Target, a DUF2300 domain-containing protein from Burkholderiaceae (possibly one domain of it): DGLPVAGAQPWLRVQAPRWSVRLAAEPGYETPSLPAVCAISEGRPYADARRNRLYIQRFATEEDRIALAHEYLHLAFARHPRGQDEGFVEATARRLIRGEGLL

Starting binder, a nanobody (VHH) of 126 residues: DVQLVESGGGLVQAGGSLRVSCAASGRIDLIIAMGWFRQAPGKEREFVAAIYTNSGKTYYADSVKGRFTISRDSAKNTVYLQMNSLKPEDTAVYYCAADFAIGYDLYARPEFYDYWGQGTQVTVSS

This is the structural model for those sequences.
């Protein structure tokens, strides 16, 4: 809890401005301050809006990048019902990482 | 910070109904979920119900589904738990709590709730 995940936050710093451009027109999107990315000690990834932190298990694969994007989107839509819609968040995360649906 | 104040507890006969309330104040704008938990003597605090503040989605422990209803009045920043068909097994101190984390099933886990009320006693007599 609280330990950094190697490479994740530097990568997110590069991606977040690009995602903000791509998501600018999505209802509910608000660019969050860059969150810290922490290792989860047990359980599934999550986002903490009070502490502005994302908790992920690892950061090695494309699926790990999708997981990080998923938690970021919880924060980016934190003030909108979409941020509490797991289906929307997961679909959007996959589109950001894989380019699906962006044509 | 966040302050949570419960009210409405009391003594009620089995089969009866009771409504408890939780008023939230302070820096409440980033609260993700509000939940009700309960604790009977000698037992661990257990999840009862939760409501997401923005989507309005609700979740219930299996033991209370169909009998309890959680609702929220956003204008008053108040969450309610309507408890119907009460059983002696529902006897407990009921706690309101506020959660700022979002993830799979976090609404049911007390360790993710940062702020807690003082609790209100609900006693169901046979």
């Amino acid at each position: 809890d609280g330990l950094p995940v190697a490479g994740a936050q530097p990568w997110l710093r590069v991606q977040a401005p690009r995602w903000s451009v791509r998501l600018a027109a999505e209802p509910g999107y608000e660019t969050p301050s860059l969150p810290a990315v922490c290792a989860i000690s047990e359980g599934r990834p999550y986002a903490d809006a009070r502490r502005n932190r994302l908790y992920i298990q690892r950061f090695a694969t494309e699926e790990d990048r999708i997981a990080l994007a998923h938690e970021y989107l919880h924060l980016a839509f934190a003030r909108h019902p979409r941020g509490q819609d797991e289906g929307f968040v997961e679909a959007t995360a996959r589109r950001l990482i894989r380019g699906e649906g962006l044509l | 910070d966040v302050q949570l104040v419960e009210s409405g507890g009391g003594l009620v006969q089995a089969g009866g109904s009771l409504r408890v309330s939780c008023a939230a104040s302070g820096r409440i704008d980033l609260i993700i979920a509000m939940g009700w938990f309960r604790q009977a003597p000698g037992k661990e605090r257990e999840f009862v119900a939760a409501i997401y503040t923005n989507s309005g989605k609700t979740y219930y422990a299996d033991s209370v589904k169909g009998r309890f209803t959680i609702s929220r009045d956003s204008a008053k920043n108040t969450v309610y738990l309507q408890m119907n068909s009460l059983k002696p097994e529902d006897t407990a101190v009921y706690y309101c709590a506020a959660d700022f984390a979002i993830g799979y099933d976090l609404y049911a886990r007390p360790e993710f709730y940062d702020y807690w009320g003082q609790g209100t006693q609900v006693t169901v007599s046979s």

The site on the target runs from R44 to R51, a short strand flanked by loops, and takes in a helix-and-loop region between E71 and E86. The nanobody meets it with all three CDR loops. Numbering is sequential along each chain and follows no antibody scheme.

Every structure and outcome here is a computed prediction, with nothing measured. Each candidate is made from the best design so far, called the template, and is compared with it.

## Candidate 1: position 101

What does A101Y in CDR3 do?

Result: By the model, the candidate is far less likely to bind, and the template stays. The binder's A101 rests against the target's Y46, whereas the tyrosine variant cannot be placed reliably on the target. A large ring probably needs more room than this spot offers.

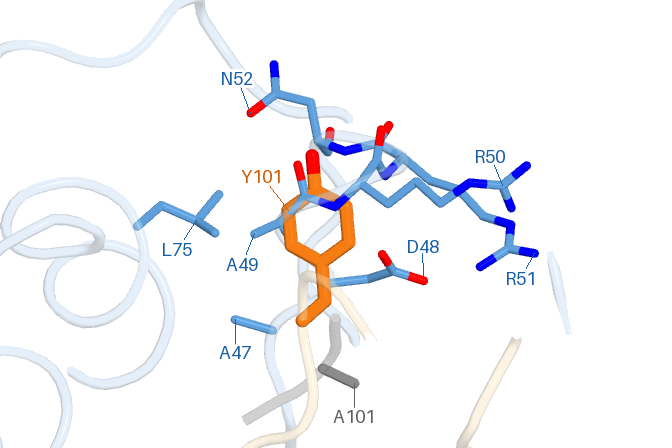
A101Y, laid onto the earlier design's pose near the target's A47, D48, A49 and R50, with the old side chain gray, the new one orange and target residues blue. Only one of the repeated predictions is pictured each time, with dashes for its possible hydrogen bonds; a bond that most other predictions lack is treated as absent in the text.

## Candidate 2: position 30

How does L30F in CDR1 fare?

Result: Predicted binding becomes much less likely, so leucine is kept. The binder's L30 lies against the target's R79, but with phenylalanine no dependable complex emerges. Both side chains are hydrophobic, which suggests that the ring's size or rigid shape is the difficulty.

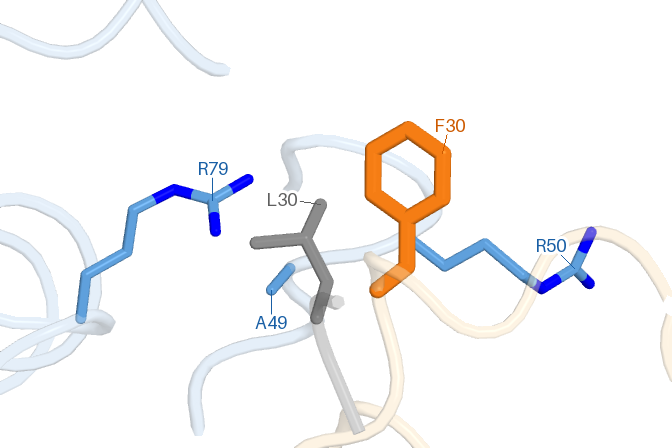
L30F beside the target's A49, R50 and R79.

## Candidate 3: position 29

What follows from D29E in CDR1?

Result: The model rates this candidate less likely to bind, and the edit is dropped. The binder's D29 forms a salt bridge with the target's R79. Glutamate makes no lasting contact, and neighbouring L30 also loses touch with R79. The charge is unchanged, so the shorter reach of aspartate appears to matter.

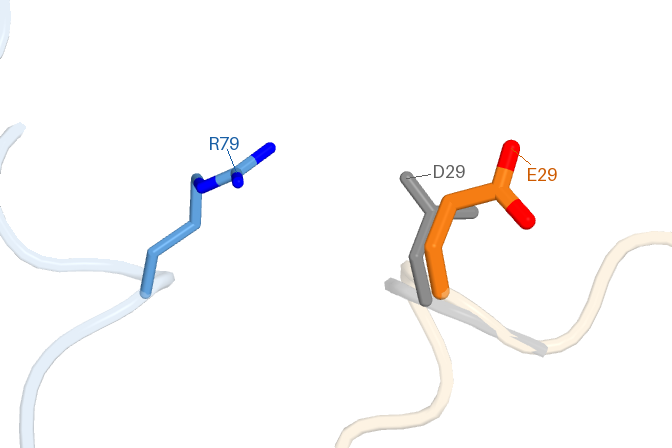
D29E near the target's R79.

## Candidate 4: position 52

What is the effect of Y52R in CDR2?

Result: The modelled chance of binding falls sharply, leaving the template unchanged. The binder's Y52 leans on the target's Q84, while the arginine variant finds no reliable position. A flexible, charged chain may be a poor substitute for tyrosine's shape and chemistry.

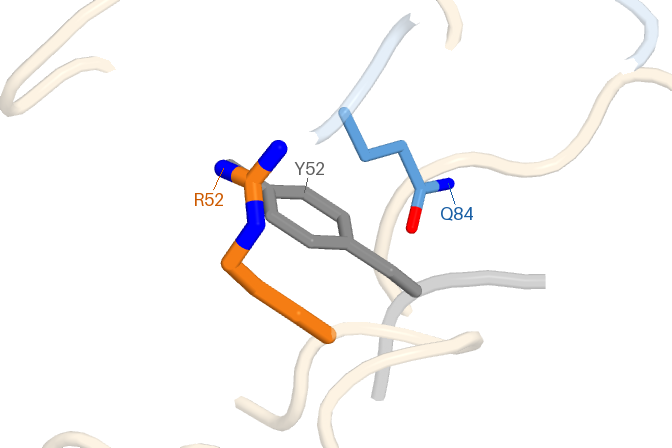
Y52R next to the target's Q84.

## Candidate 5: position 52

How does Y52N in CDR2 compare with the template?

Result: It is far less likely to bind, by the model, and is set aside. The binder's tyrosine contact with the target's Q84 gives way to an uncertain complex. Asparagine is polar and neutral, but probably too short to fill the same space.

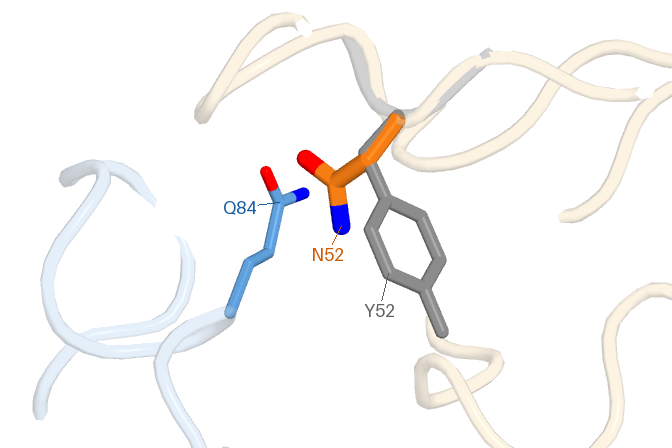
Y52N, laid onto the earlier design's pose beside the target's Q84.

## Candidate 6: positions 29 and 100

What happens with D29P in CDR1 and F100L in CDR3?

Result: Together they make predicted binding much less likely, and neither is kept. In the template, the binder's D29 pairs with the target's R79, while F100 lies against R50 and shares a backbone hydrogen bond with A49. The variant has no trustworthy pose. Proline removes a charge and constrains the backbone, and leucine removes a ring; either could be responsible.

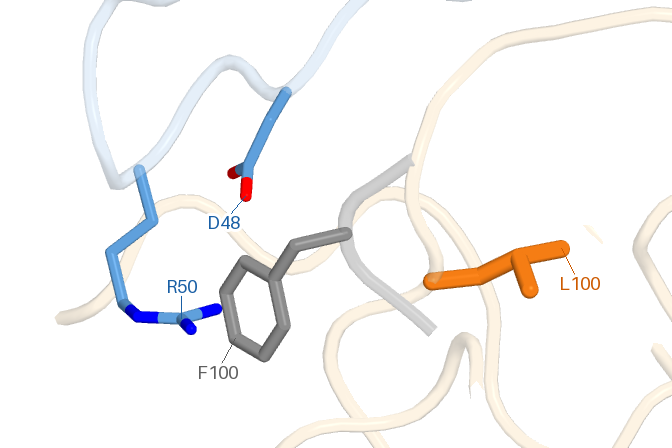
F100L near the target's D48 and R50.

## Candidate 7: position 52

What does the model make of Y52F in CDR2?

Result: It finds the candidate far less likely to bind, so tyrosine stays. Phenylalanine retains the ring that meets the target's Q84, yet the binder can no longer be placed with confidence. The missing hydroxyl therefore seems important, although tyrosine's contacts with the target do not show why.

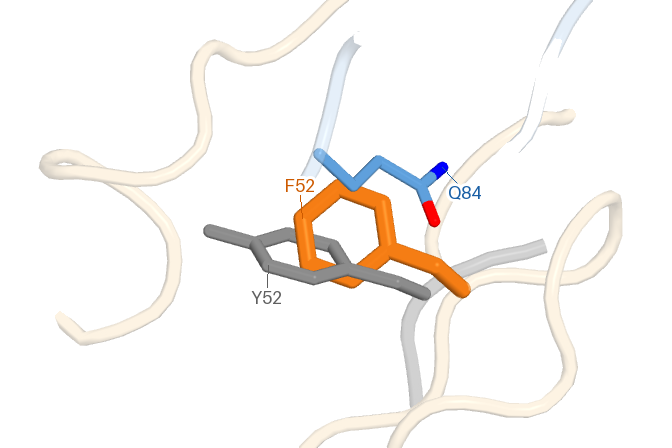
Y52F beside the target's Q84.

## Candidate 8: position 32

How does I32F in CDR1 fare?

Result: By the model, the candidate is far more likely to bind, and it becomes the template. The binder's I32 offers only a backbone hydrogen bond to the target's Q84. F32 keeps that bond and also nestles against A49, A78 and Q84. Elsewhere, the binder's L30 reaches the target's A49, T53 gains a hydrogen bond to Q84, and D114 touches R50. The ring appears to fill a partly hydrophobic space between the two regions of the site.

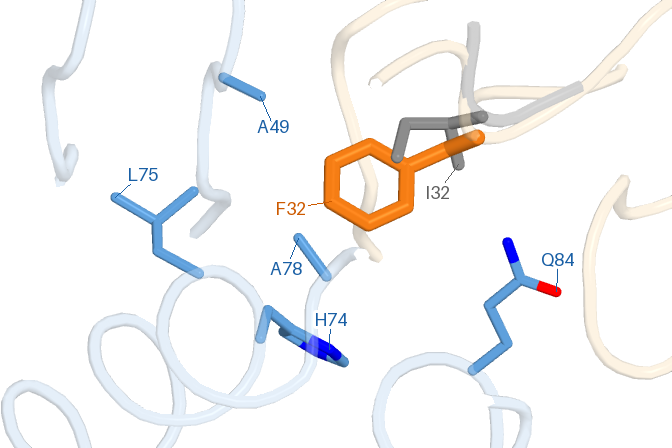
I32F among the target's A49, H74, L75, A78 and Q84.

## Candidate 9: positions 112 and 115

What follows from F112L and Y115T in CDR3?

Result: The predicted likelihood of binding drops steeply, and both edits are discarded. The binder's F112 rests on the target's Y46, and Y115 lies along R50 and hydrogen-bonds to it. With the smaller residues, no reliable complex is found. Aromatic rings suit the flat faces of tyrosine and arginine, but the separate cost of each edit is unknown.

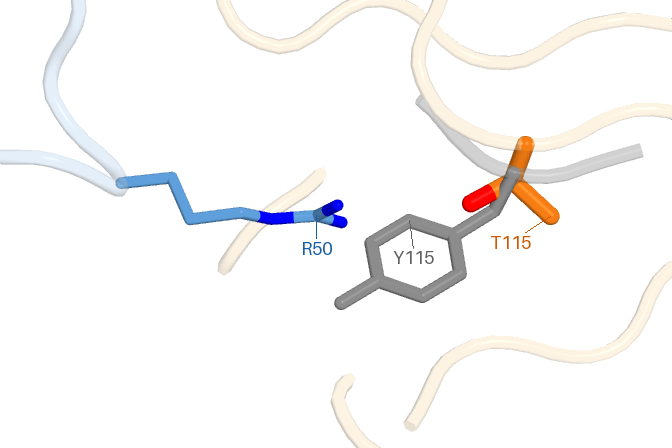
Y115T near the target's R50.

## Candidate 10: positions 32 and 52

What do F32L in CDR1 and Y52P in CDR2 do together?

Result: This pair is much less likely to bind in the model, so the template holds. The binder gives up the F32 ring against the target's A49, A78 and Q84 and the Y52 ring against Q84, and its placement becomes uncertain. Since other replacements of Y52 are very costly alone, this outcome says little about leucine at 32.

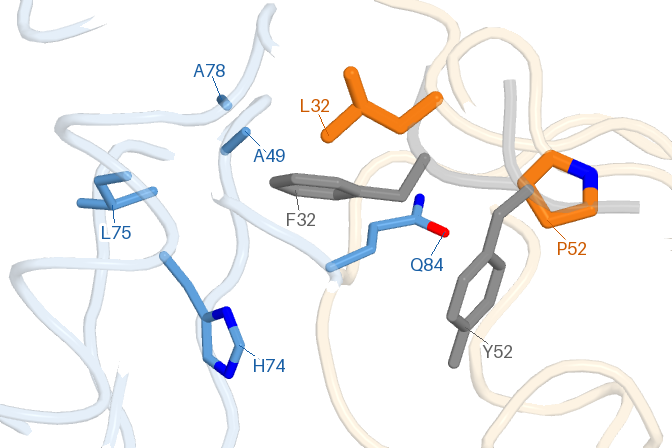
F32L and Y52P with the target's A49, H74, A78 and Q84.

## Candidate 11: positions 54 and 55

What is the effect of N54R and S55T in CDR2?

Result: Binding is predicted to be more likely, and both edits enter the template. Like asparagine, the binder's R54 touches the target's R79, H80, P81 and Q84, but its hydrogen bond to the backbone of A78 shifts to that of R79. T55 stays against P81 and trades serine's side-chain hydrogen bond with Q84 for close packing. Both positions keep their backbone bonds to Q84. Arginine's reach or threonine's extra methyl group may improve the fit, but neither can be credited alone.

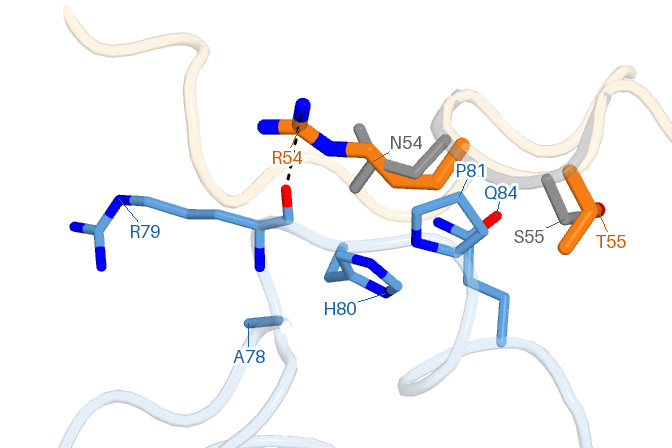
N54R and S55T alongside the target's A78, R79, H80, P81 and Q84.

## Candidate 12: position 99

What happens with D99N in CDR3?

Result: The model judges the candidate more likely to bind, and N99 is carried forward. Neither residue makes steady contact with the target, so contacts do not explain the gain. Removing a negative charge at nearly constant size might help the binder's loop hold a suitable shape.

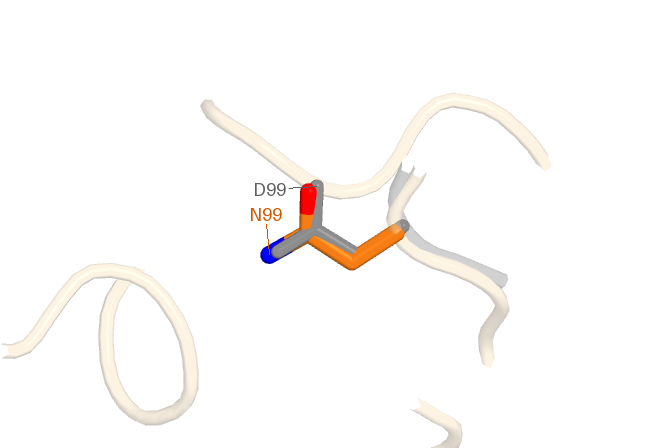
D99N, with no target residue close enough to be drawn.

## Candidate 13: position 101

How does A101V in CDR3 compare with the template?

Result: It is less likely to bind, by the model, and alanine remains. In this template the binder's A101 only grazes the target's Y46, A47 and D48. Valine presses against Y46 and D48, while the binder's F32 loses a contact it has by now made with the target's H74. As with tyrosine, added bulk seems to disturb the fit.

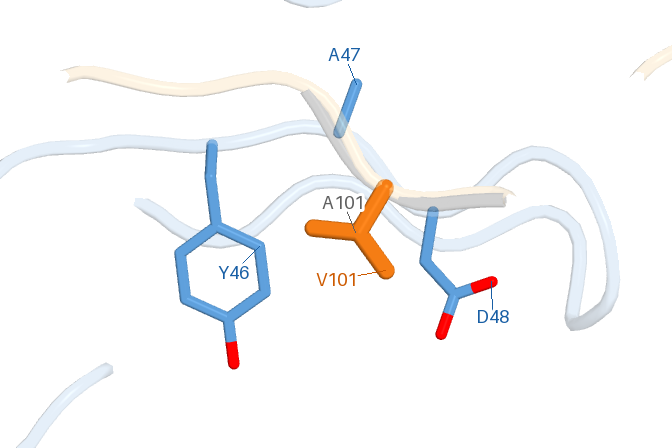
A101V beside the target's Y46, A47 and D48.

## Candidate 14: positions 32 and 54

What do F32I in CDR1 and R54N in CDR2 do?

Result: Restoring these starting residues makes modelled binding less likely, so the template is retained. The binder's I32 keeps the backbone bond to the target's Q84 but loses the ring's packing against A49, H74, A78 and Q84, and L30 leaves A49. N54 stops resting on R79 and bonds to the backbone of A78 instead, while T55 gains a hydrogen bond to Q84. The loss fits candidate 8's evidence for F32, though the share due to position 54 is unresolved.

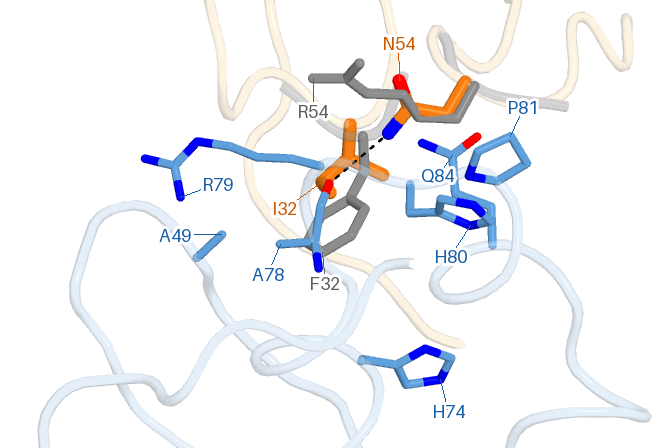
F32I and R54N with the target's A49, H74, A78, R79, P81 and Q84.

## Candidate 15: position 100

How does F100V in CDR3 fare?

Result: The candidate is far less likely to bind, according to the model, and is not kept. Valine still touches the target's R50, but F100's backbone hydrogen bond with A49 disappears. The binder's L30 loses the target's A49 and R79, and F32 loses H74, although R54 gains a bond to the backbone of A78. The phenylalanine ring may help position both CDR3 and CDR1.

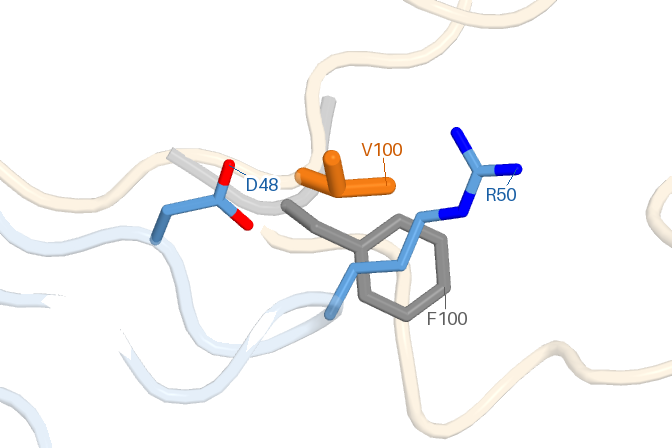
F100V near the target's D48 and R50.

## Candidate 16: positions 52 and 103

What follows from Y52N in CDR2 and G103E in CDR3?

Result: Predicted binding is much less likely, and neither edit is adopted. In the template, the binder's Y52 meets the target's Q84, and G103 brushes P45 and Y46. The variant yields no dependable complex. Glutamate could crowd this spot or repel the target's nearby E71, but Y52N is already very costly alone, so G103E cannot be judged.

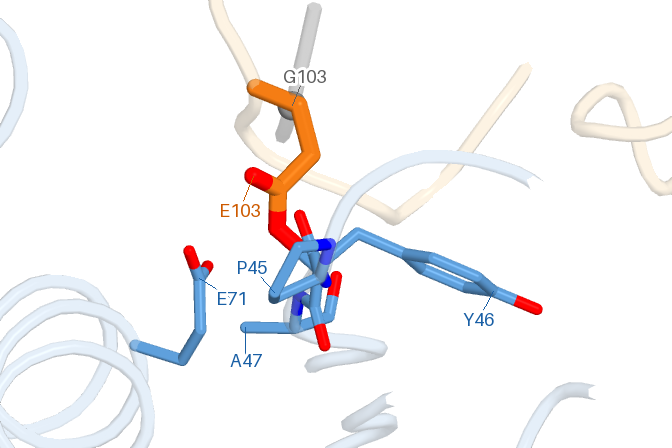
G103E near the target's P45, Y46, A47 and E71.

## What this target wants

The best design overall is candidate 12, carrying I32F, N54R, S55T and D99N. Its interface is predicted with confidence, and by the model it is far more likely to bind than the starting nanobody.

Final sequence: DVQLVESGGGLVQAGGSLRVSCAASGRIDLIFAMGWFRQAPGKEREFVAAIYTRTGKTYYADSVKGRFTISRDSAKNTVYLQMNSLKPEDTAVYYCAANFAIGYDLYARPEFYDYWGQGTQVTVSS

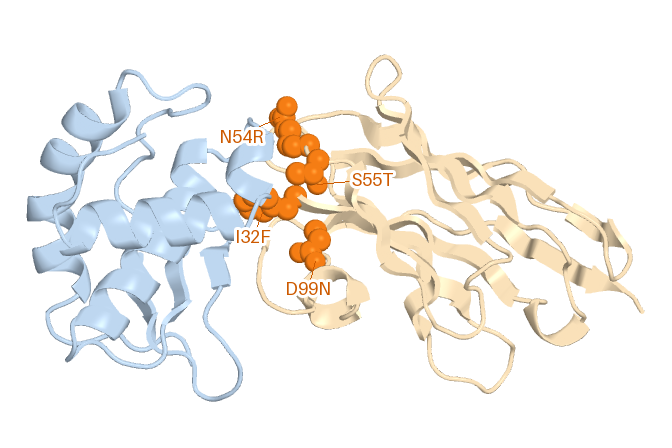
The whole final complex, with the target pale blue, the binder pale orange and the side chains that differ from the start as orange spheres.

The predictions favor a binder that surrounds the target's Q84. Phenylalanine at binder position 32, the clearest single gain, packs there and against A49, H74 and A78. Tyrosine is preferred at 52, and R54 with T55 is favored as a pair along the target's R79 to Q84. The target's R79 is best met by a short acid at 29 and leucine at 30.

In CDR3, the binder's F100 and I102 form backbone hydrogen bonds with the target's A49 and A47. The models favor phenylalanine at 100, small alanine at 101 and neutral asparagine at 99. They also favor retaining the aromatic pair F112 and Y115 against the target's Y46 and R50. The binder's Y104, L106 and D114 meet the target's R44, Y46 and R51 respectively, but like I102 they are untested.

The predictions argue against extra bulk at binder positions 30 and 101, a longer acid at 29, valine at 100, and every replacement tried for Y52, even phenylalanine.